# A nanobody interface with a YggL family protein

A tryptophan, the penultimate residue of its chain, is the landmark of this site on a YggL family protein from Azonexaceae. The site also takes in a glycine-rich stretch, neighbouring strands and one face of a helix.

Target sequence: MTTRHNHRQRKKLHLGEYKELGFTVEIQFVEGLSDAAQDAFLDAFVGQVIEVRKLMYGGSFSYGFVCRDTRADATEEDRTAVREWLAQRSEVQSASVSELVDAWR

Starting nanobody: QVQLQESGGGLVQAGGSLRLSCAASGRTISTLDVAWFRQTPGKEREFVAAIFWLLDSTLYADSVKGRLTISRGNAKNTVSLQMNVLKPDDTAVYYCAAIDFEGRSMDTYWGQGTQVTVSS

This is the structural model for those sequences.
């Protein structure tokens, strides 16, 4: 069974089954960042903003999603905290976060 | 395109165990985030467990913590759900879902489901 709903339609309907809101993150690292530096960045990201806020991160380094580690929704405050943390990192050339979306559809 | 197939369901007595497997084709499952959901008649689908590939982290619904374990299979491009100390309330169709982040979109793929029935 391969079923997809667009994000707007699922969000509007609250698709009862998917009450967990999160947001996507896109990260572009500076050129030449070593593998070791990327690993250290991921540890800092997880330890300083993600886990401190009781969030989780899935996906990849360059494109992933953030959701709460419980079944509660991520909030606008969570989005802002992640965006601001990424904006201050020297490893990050640019980053963006999405509007709140349903992570599990 | 990712296709998922669940297996391992069946009838088991309360207190028993089952191991469900989710096999992927079209893509290696080792770089997908994978979750199990279940649905009982008359109820909405509920989250059971997820495993995230980048950080090797897992997430469990409160109702199953300590009884169910999600893991990646090491040989067959699978994700497994080990189910112990099963209760009649665990009776459901279990679905595997995977999220593919390739192409800068969040595409979710679902399997067809496998029935688990727990008798008293």
């Amino acid at each position: 069974m391969t079923t997809r709903h667009n994000h707007r339609q699922r969000k509007k309907l609250h698709l009862g089954e998917y009450k967990e809101l999160g947001f996507t993150v896109e990260i572009q690292f500076v050129e030449g960042l070593s593998d070791a530096a990327q690993d250290a960045f991921l540890d800092a990201f997880v330890g300083q903003v993600i886990e401190v806020r009781k969030l989780m991160y899935g996906g990849s380094f360059s494109y992933g999603f953030v959701c709460r580690d419980t079944r509660a929704d991520a909030t606008e405050e969570d989005r802002t905290a992640v965006r601001e943390w990424l904006a201050q990192r020297s490893e990050v050339q640019s980053a963006s976060v999405s509007e709140l979306v349903d992570a599990w559809r | 395109q990712v296709q998922l197939q669940e297996s391992g369901g069946g009838l088991v007595q309360a207190g028993g165990s089952l191991r469900l497997s989710c096999a992927a084709s079209g893509r290696t499952i080792s770089t997908l985030d994978v979750a199990w959901f279940r649905q009982t008649p008359g109820k909405e689908r509920e989250f059971v467990a997820a495993i995230f590939w980048l950080l090797d982290s897992t997430l469990y619904a409160d109702s199953v913590k300590g009884r169910l374990t999600i893991s990646r299979g090491n040989a067959k491009n699978t994700v497994s759900l080990q189910m112990n100390v099963l209760k009649p309330d665990d009776t459901a169709v279990y679905y595997c879902a995977a999220i593919d982040f390739e192409g800068r979109s969040m595409d979710t793929y679902w399997g067809q489901g496998t029935q688990v029935t727990v008798s008293s």

Numbering is sequential along each chain and follows no antibody scheme. Initially, binder Ala35, Phe37, Phe52 and Ile99 surround that tryptophan, target Trp104. Among the nanobody's binding loops, CDR2 reaches the helix and CDR3 lies across the strands. All structures and binding outcomes here are computed predictions, untested by experiment.

## Around the target's tryptophan

The first variant mutates binder alanine 50 to methionine, which is predicted to make it a better binder than the starting design. In CDR2, alanine only grazes target Trp104, whereas methionine rests against it, plausibly filling spare room beside the ring. Binder Phe37 and Phe47 also gain contact with target Tyr18. Met50 is carried forward.

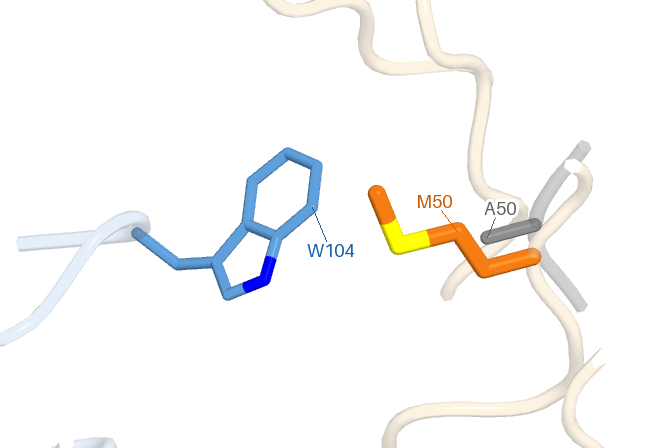
Alanine 50 to methionine beside target Trp104, with the old side chain gray, the new one orange and the target blue. Dashes in these pictures mark polar contacts in a single prediction; the description keeps to bonds found in a majority of the models.

When binder threonine 108 is mutated to tryptophan, predicted affinity falls below that of the best design so far. Both residues meet target Trp104, but only threonine hydrogen-bonds to the backbone of target Ala103. Binder Ala35 also loses contact with target Trp104, suggesting that the bulky ring disturbs nearby packing. Threonine stays.

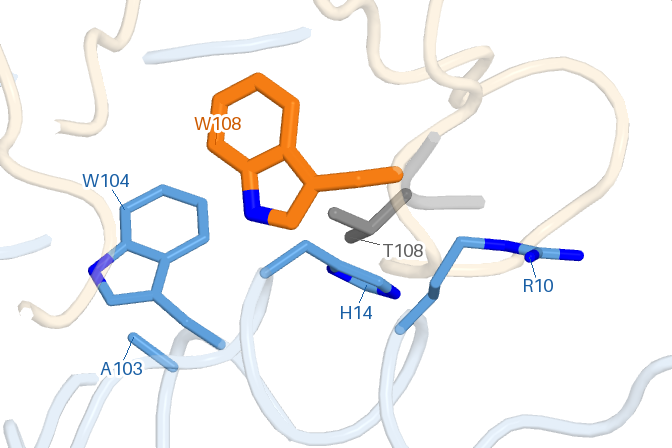
Threonine 108 to tryptophan, with target Arg10, His14, Ala103 and Trp104.

## The strands and the glycine-rich stretch

Mutating binder arginine 104 to glycine and serine 105 to glutamine leaves modelled affinity about where it was. The arginine's salt bridge to target Glu26 disappears, while binder position 105 merely brushes target Tyr63 either way. The bridge therefore appears to contribute little. Neither mutation is adopted.

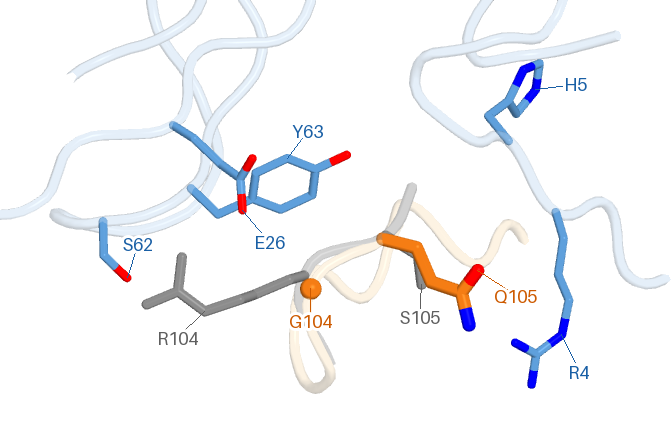
Arginine 104 to glycine and serine 105 to glutamine, near target Glu26, Ser62 and Tyr63.

A variant combining binder aspartate 33 to threonine, leucine 54 to tyrosine and arginine 104 to glycine is predicted to be a far weaker binder. Threonine loses the aspartate's hydrogen bond to the backbone of target Gly59. Tyrosine gains target Val46 and a hydrogen bond to Asp43 but abandons target Gly59, Ser60 and Phe61. Since the glycine mutation was tolerated before, a loosened hold on this loop is the likelier cause. The variant is discarded.

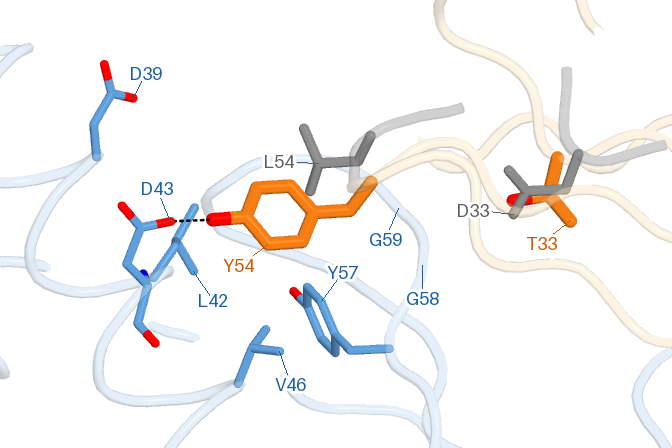
Leucine 54 to tyrosine and aspartate 33 to threonine, with target Leu42, Asp43, Val46 and Gly59.

Binder serine 105 to arginine, together with methionine 106 to alanine, is expected to make binding worse. Arginine adds no substantial contact, and alanine cannot span target Thr24, Phe65 and Ala103 as methionine does. Binder Glu44 also comes close to the like-charged target Glu17. Lost nonpolar packing is a reasonable explanation, and the pair is dropped.

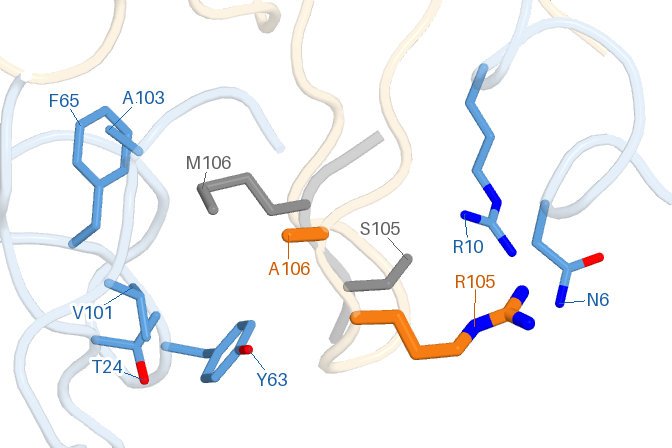
Methionine 106 to alanine and serine 105 to arginine, with target Thr24, Tyr63, Phe65 and Ala103.

In predicted binding, mutating binder serine 57 to lysine and phenylalanine 101 to tyrosine gives a variant superior to the best design so far. Serine hardly reaches target Met56, whereas lysine forms a salt bridge with target Glu51. Tyrosine preserves the ring's contacts with target Gly58, Gly59, Tyr63, Gly64 and Phe65, where the glycines let a flat side chain approach the backbone. Binder Arg104 also gains hydrogen bonds to target Ser62. The new charge pair may explain the gain, although neither mutation is tested alone. Both are kept.

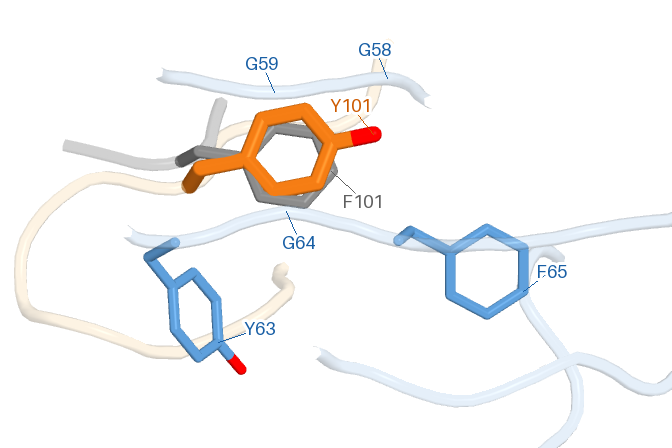
Phenylalanine 101 to tyrosine, with target Gly58, Gly59, Tyr63, Gly64 and Phe65.

Predicted affinity drops sharply when binder phenylalanine 52 is mutated to alanine. The ring covers target Met56, Tyr57 and Gly58, which a methyl group scarcely reaches, and binder Arg104 loses its bonds to target Ser62. This single mutation shows that Phe52 matters in the model, probably by burying that strand's surface. Phenylalanine is retained.

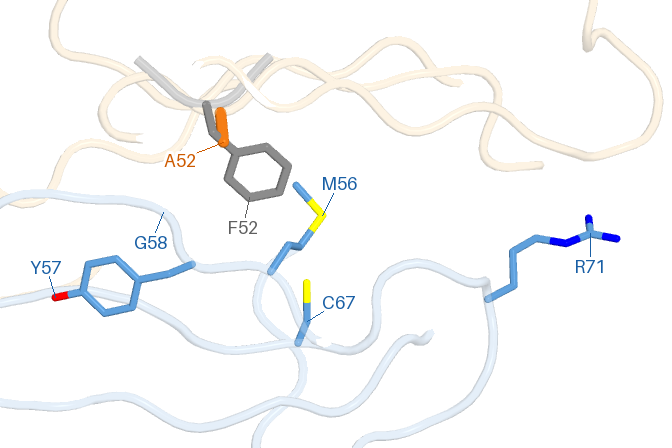
Phenylalanine 52 to alanine, with target Met56, Tyr57, Gly58 and Cys67.

The model suggests that mutating binder serine 105 to tyrosine and methionine 106 to lysine leaves affinity far lower than before. Tyrosine remains peripheral, while lysine keeps methionine's partners and adds hydrogen bonds to the backbone of target Asp102, Ala103 and Arg105. Although binder Arg104 loses its bonds to target Ser62, the contacts explain so large a decline poorly. Partly burying a charge may cost more than the new bonds repay. Both mutations are set aside.

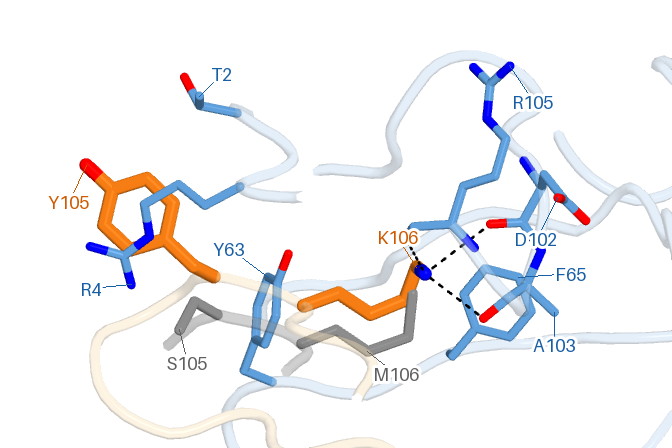
Methionine 106 to lysine and serine 105 to tyrosine, with target Tyr63, Phe65, Asp102, Ala103 and Arg105.

## The CDR2 flank and the target's tail

With binder leucine 55 mutated to isoleucine and isoleucine 99 to arginine, the variant is a stronger predicted binder. Ile55 exchanges target Leu42 for Met56 while staying against Val46. Arg99 maintains contact with target Trp104 and extends to Phe65. Arginine's long chain and flat, charged tip often suit aromatic neighbours, but the two contributions cannot be separated here. Both mutations are carried forward.

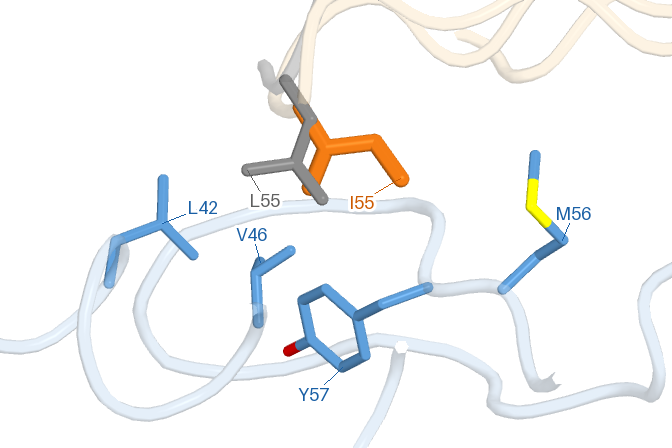
Leucine 55 to isoleucine, with target Leu42, Val46, Met56 and Tyr57.

Binder leucine 59 to asparagine, paired with arginine 104 to glycine, makes no appreciable difference to computed binding. Asparagine replaces leucine's packing against target Asp69 with a hydrogen bond to its backbone, and touches target Met56. Glycine gives up target Glu26 and Ser62 and most contact with Tyr63, again suggesting that this arginine is dispensable. The best design so far is unchanged.

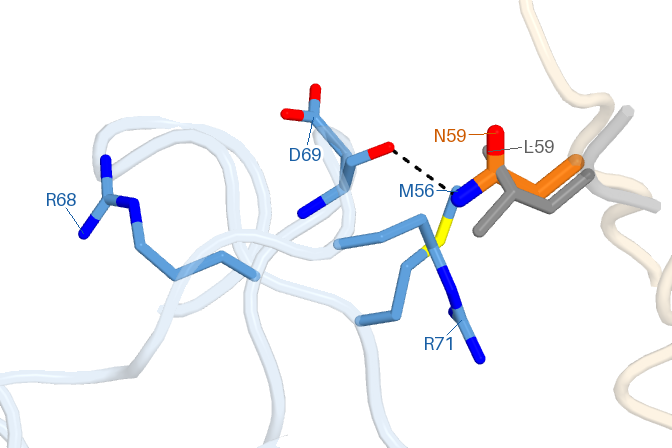
Leucine 59 to asparagine, with target Met56, Arg68, Asp69 and Arg71.

Mutating binder serine 105 to glutamine, aspartate 107 to serine and threonine 108 to phenylalanine is predicted to yield a superior binder. Positions 105 and 107 make little or no contact before or after, but Phe108 lies along target Ala103, Trp104 and Arg105. The pose shifts, and binder Arg99 gains a hydrogen bond to the backbone of target Ala103. Phenylalanine may fit where the larger tryptophan did not, though the surrounding sequence now differs too. All three mutations are kept.

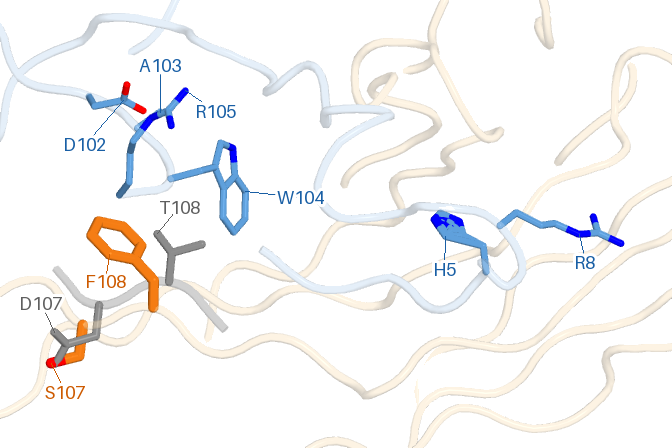
Threonine 108 to phenylalanine and aspartate 107 to serine, with target Asp102, Ala103, Trp104 and Arg105.

For the variant carrying binder alanine 35 to methionine and methionine 106 to lysine, predicted affinity falls steeply. Previously, Ala35 meets target Trp104, and Met106 meets target Thr24 and Phe65. The mutated binder cannot be placed reliably, so its contacts are unknown. Crowding at the tryptophan and charge burial are both possible causes. The variant is rejected.

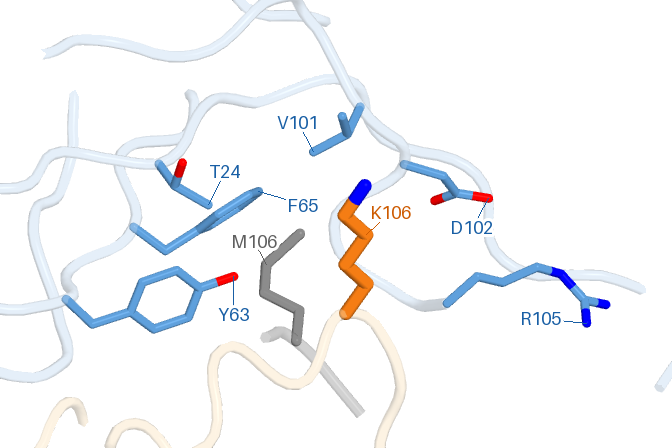
Methionine 106 to lysine, with target Thr24, Tyr63 and Phe65.

Mutating binder arginine 99 to lysine and phenylalanine 108 to serine leaves modelled affinity lower than before. Both replacements touch target Trp104 and hydrogen-bond to the backbone of target Ala103. However, lysine loses target Phe65, and serine lacks the ring's packing against target Ala103 and Arg105. Broad coverage seems to matter more here than an added polar bond, and Arg99 and Phe108 remain.

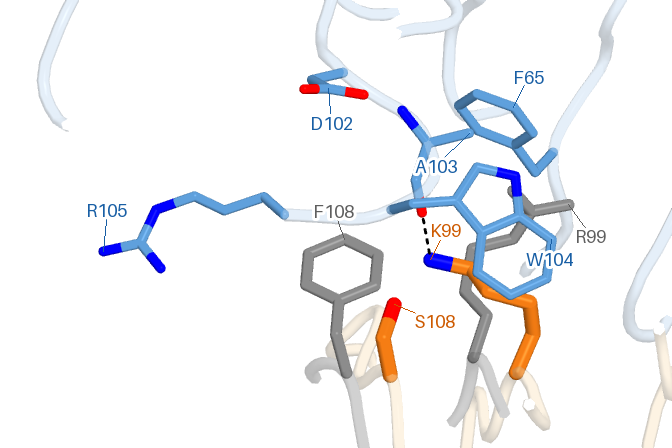
Phenylalanine 108 to serine and arginine 99 to lysine, with target Phe65, Ala103, Trp104 and Arg105.

## The surface around target Met56 and Phe65

Mutating binder leucine 59 to tyrosine produces a much weaker predicted binder. Tyrosine stays against target Met56 but leaves Asp69 to contact and hydrogen-bond with Glu51. The contacts alone do not explain the size of the loss. Because the smaller asparagine was tolerated, the ring may intrude where binder Lys57 pairs with target Glu51. Leucine stays.

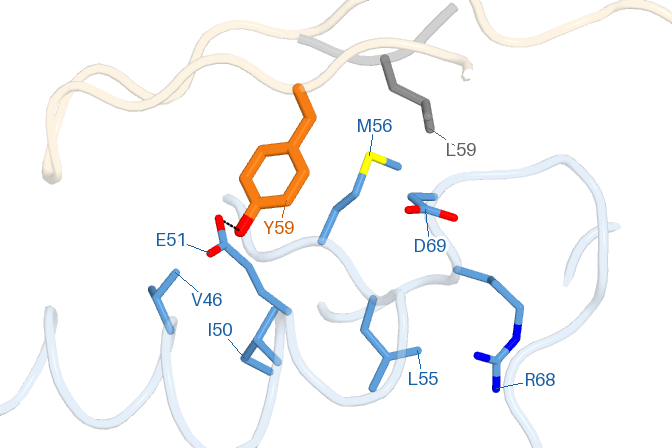
Leucine 59 to tyrosine, with target Glu51, Met56 and Asp69.

Binder arginine 99 to phenylalanine, combined with tyrosine 101 to methionine, is expected to worsen binding. The pose shifts, and Phe99 occupies much of the tyrosine's former patch on target Gly59, Tyr63, Gly64 and Phe65, leaving Met101 against target Ser60. Relocating a ring apparently fails to make up for the arginine's lost contacts with target Trp104 and Ala103. Neither mutation is kept.

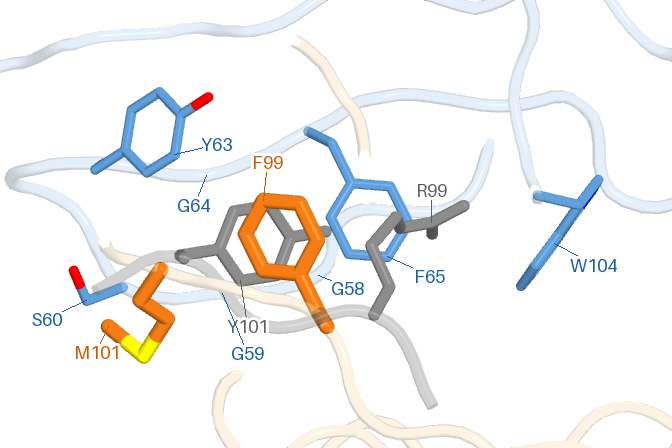
Arginine 99 to phenylalanine and tyrosine 101 to methionine, with target Gly59, Ser60, Tyr63, Phe65 and Trp104.

Mutating binder aspartate 33 to tryptophan, phenylalanine 52 to threonine and methionine 106 to valine makes predicted binding far inferior to that of the best design so far. Beforehand, Asp33 bonds to the backbone of target Gly59, Phe52 covers target Met56, Tyr57 and Cys67, and Met106 meets target Thr24 and Phe65. No trustworthy arrangement emerges for the variant. Losing the ring at position 52 could suffice, given the alanine result, but all three mutations may contribute. None is adopted.

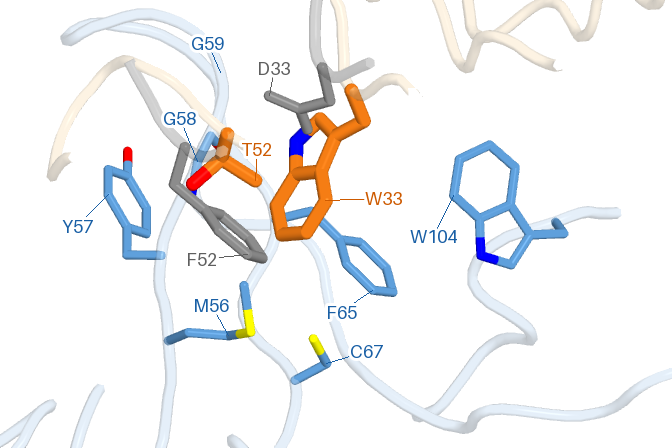
Aspartate 33 to tryptophan and phenylalanine 52 to threonine, with target Met56, Tyr57, Gly58, Gly59 and Cys67.

## The assembled interface

The best design overall is the eleventh variant, which has a confidently modelled interface and is predicted to bind far better than the start. It accumulates Met50, Ile55, Lys57, Arg99, Tyr101, Gln105, Ser107 and Phe108.

Final sequence: QVQLQESGGGLVQAGGSLRLSCAASGRTISTLDVAWFRQTPGKEREFVAMIFWLIDKTLYADSVKGRLTISRGNAKNTVSLQMNVLKPDDTAVYYCAARDYEGRQMSFYWGQGTQVTVSS

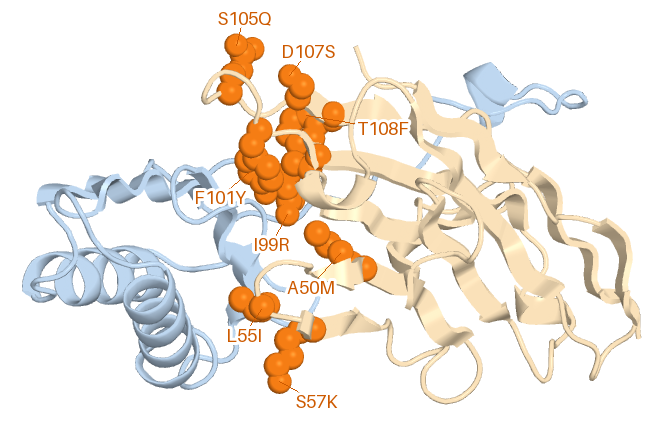
The final complex, with the target pale blue, the binder pale orange and side chains that differ from the start as orange spheres.

The predictions favor enclosing target Trp104 with binder Met50, Arg99 and Phe108, alongside the original Ala35 and Phe37. Of the adopted mutations, only Met50 is credited in isolation. Across the strands and glycine-rich stretch, they favor aromatic rings at binder positions 52 and 101, methionine at 106, and Asp33 and Leu54 against the loop. On the helical flank, the preferred binder offers a branched nonpolar residue at 55 to target Val46 and a positive charge at 57 to target Glu51.

Binder Arg104 appears replaceable despite its salt bridge, and positions 105 and 107 hardly engage the target. The predictions argue against shrinking binder Phe52, placing tyrosine at 59 or tryptophan at 108, and, from combined mutations only, shortening or charging Met106. Overall, they reward well-fitted packing more consistently than additional hydrogen bonds.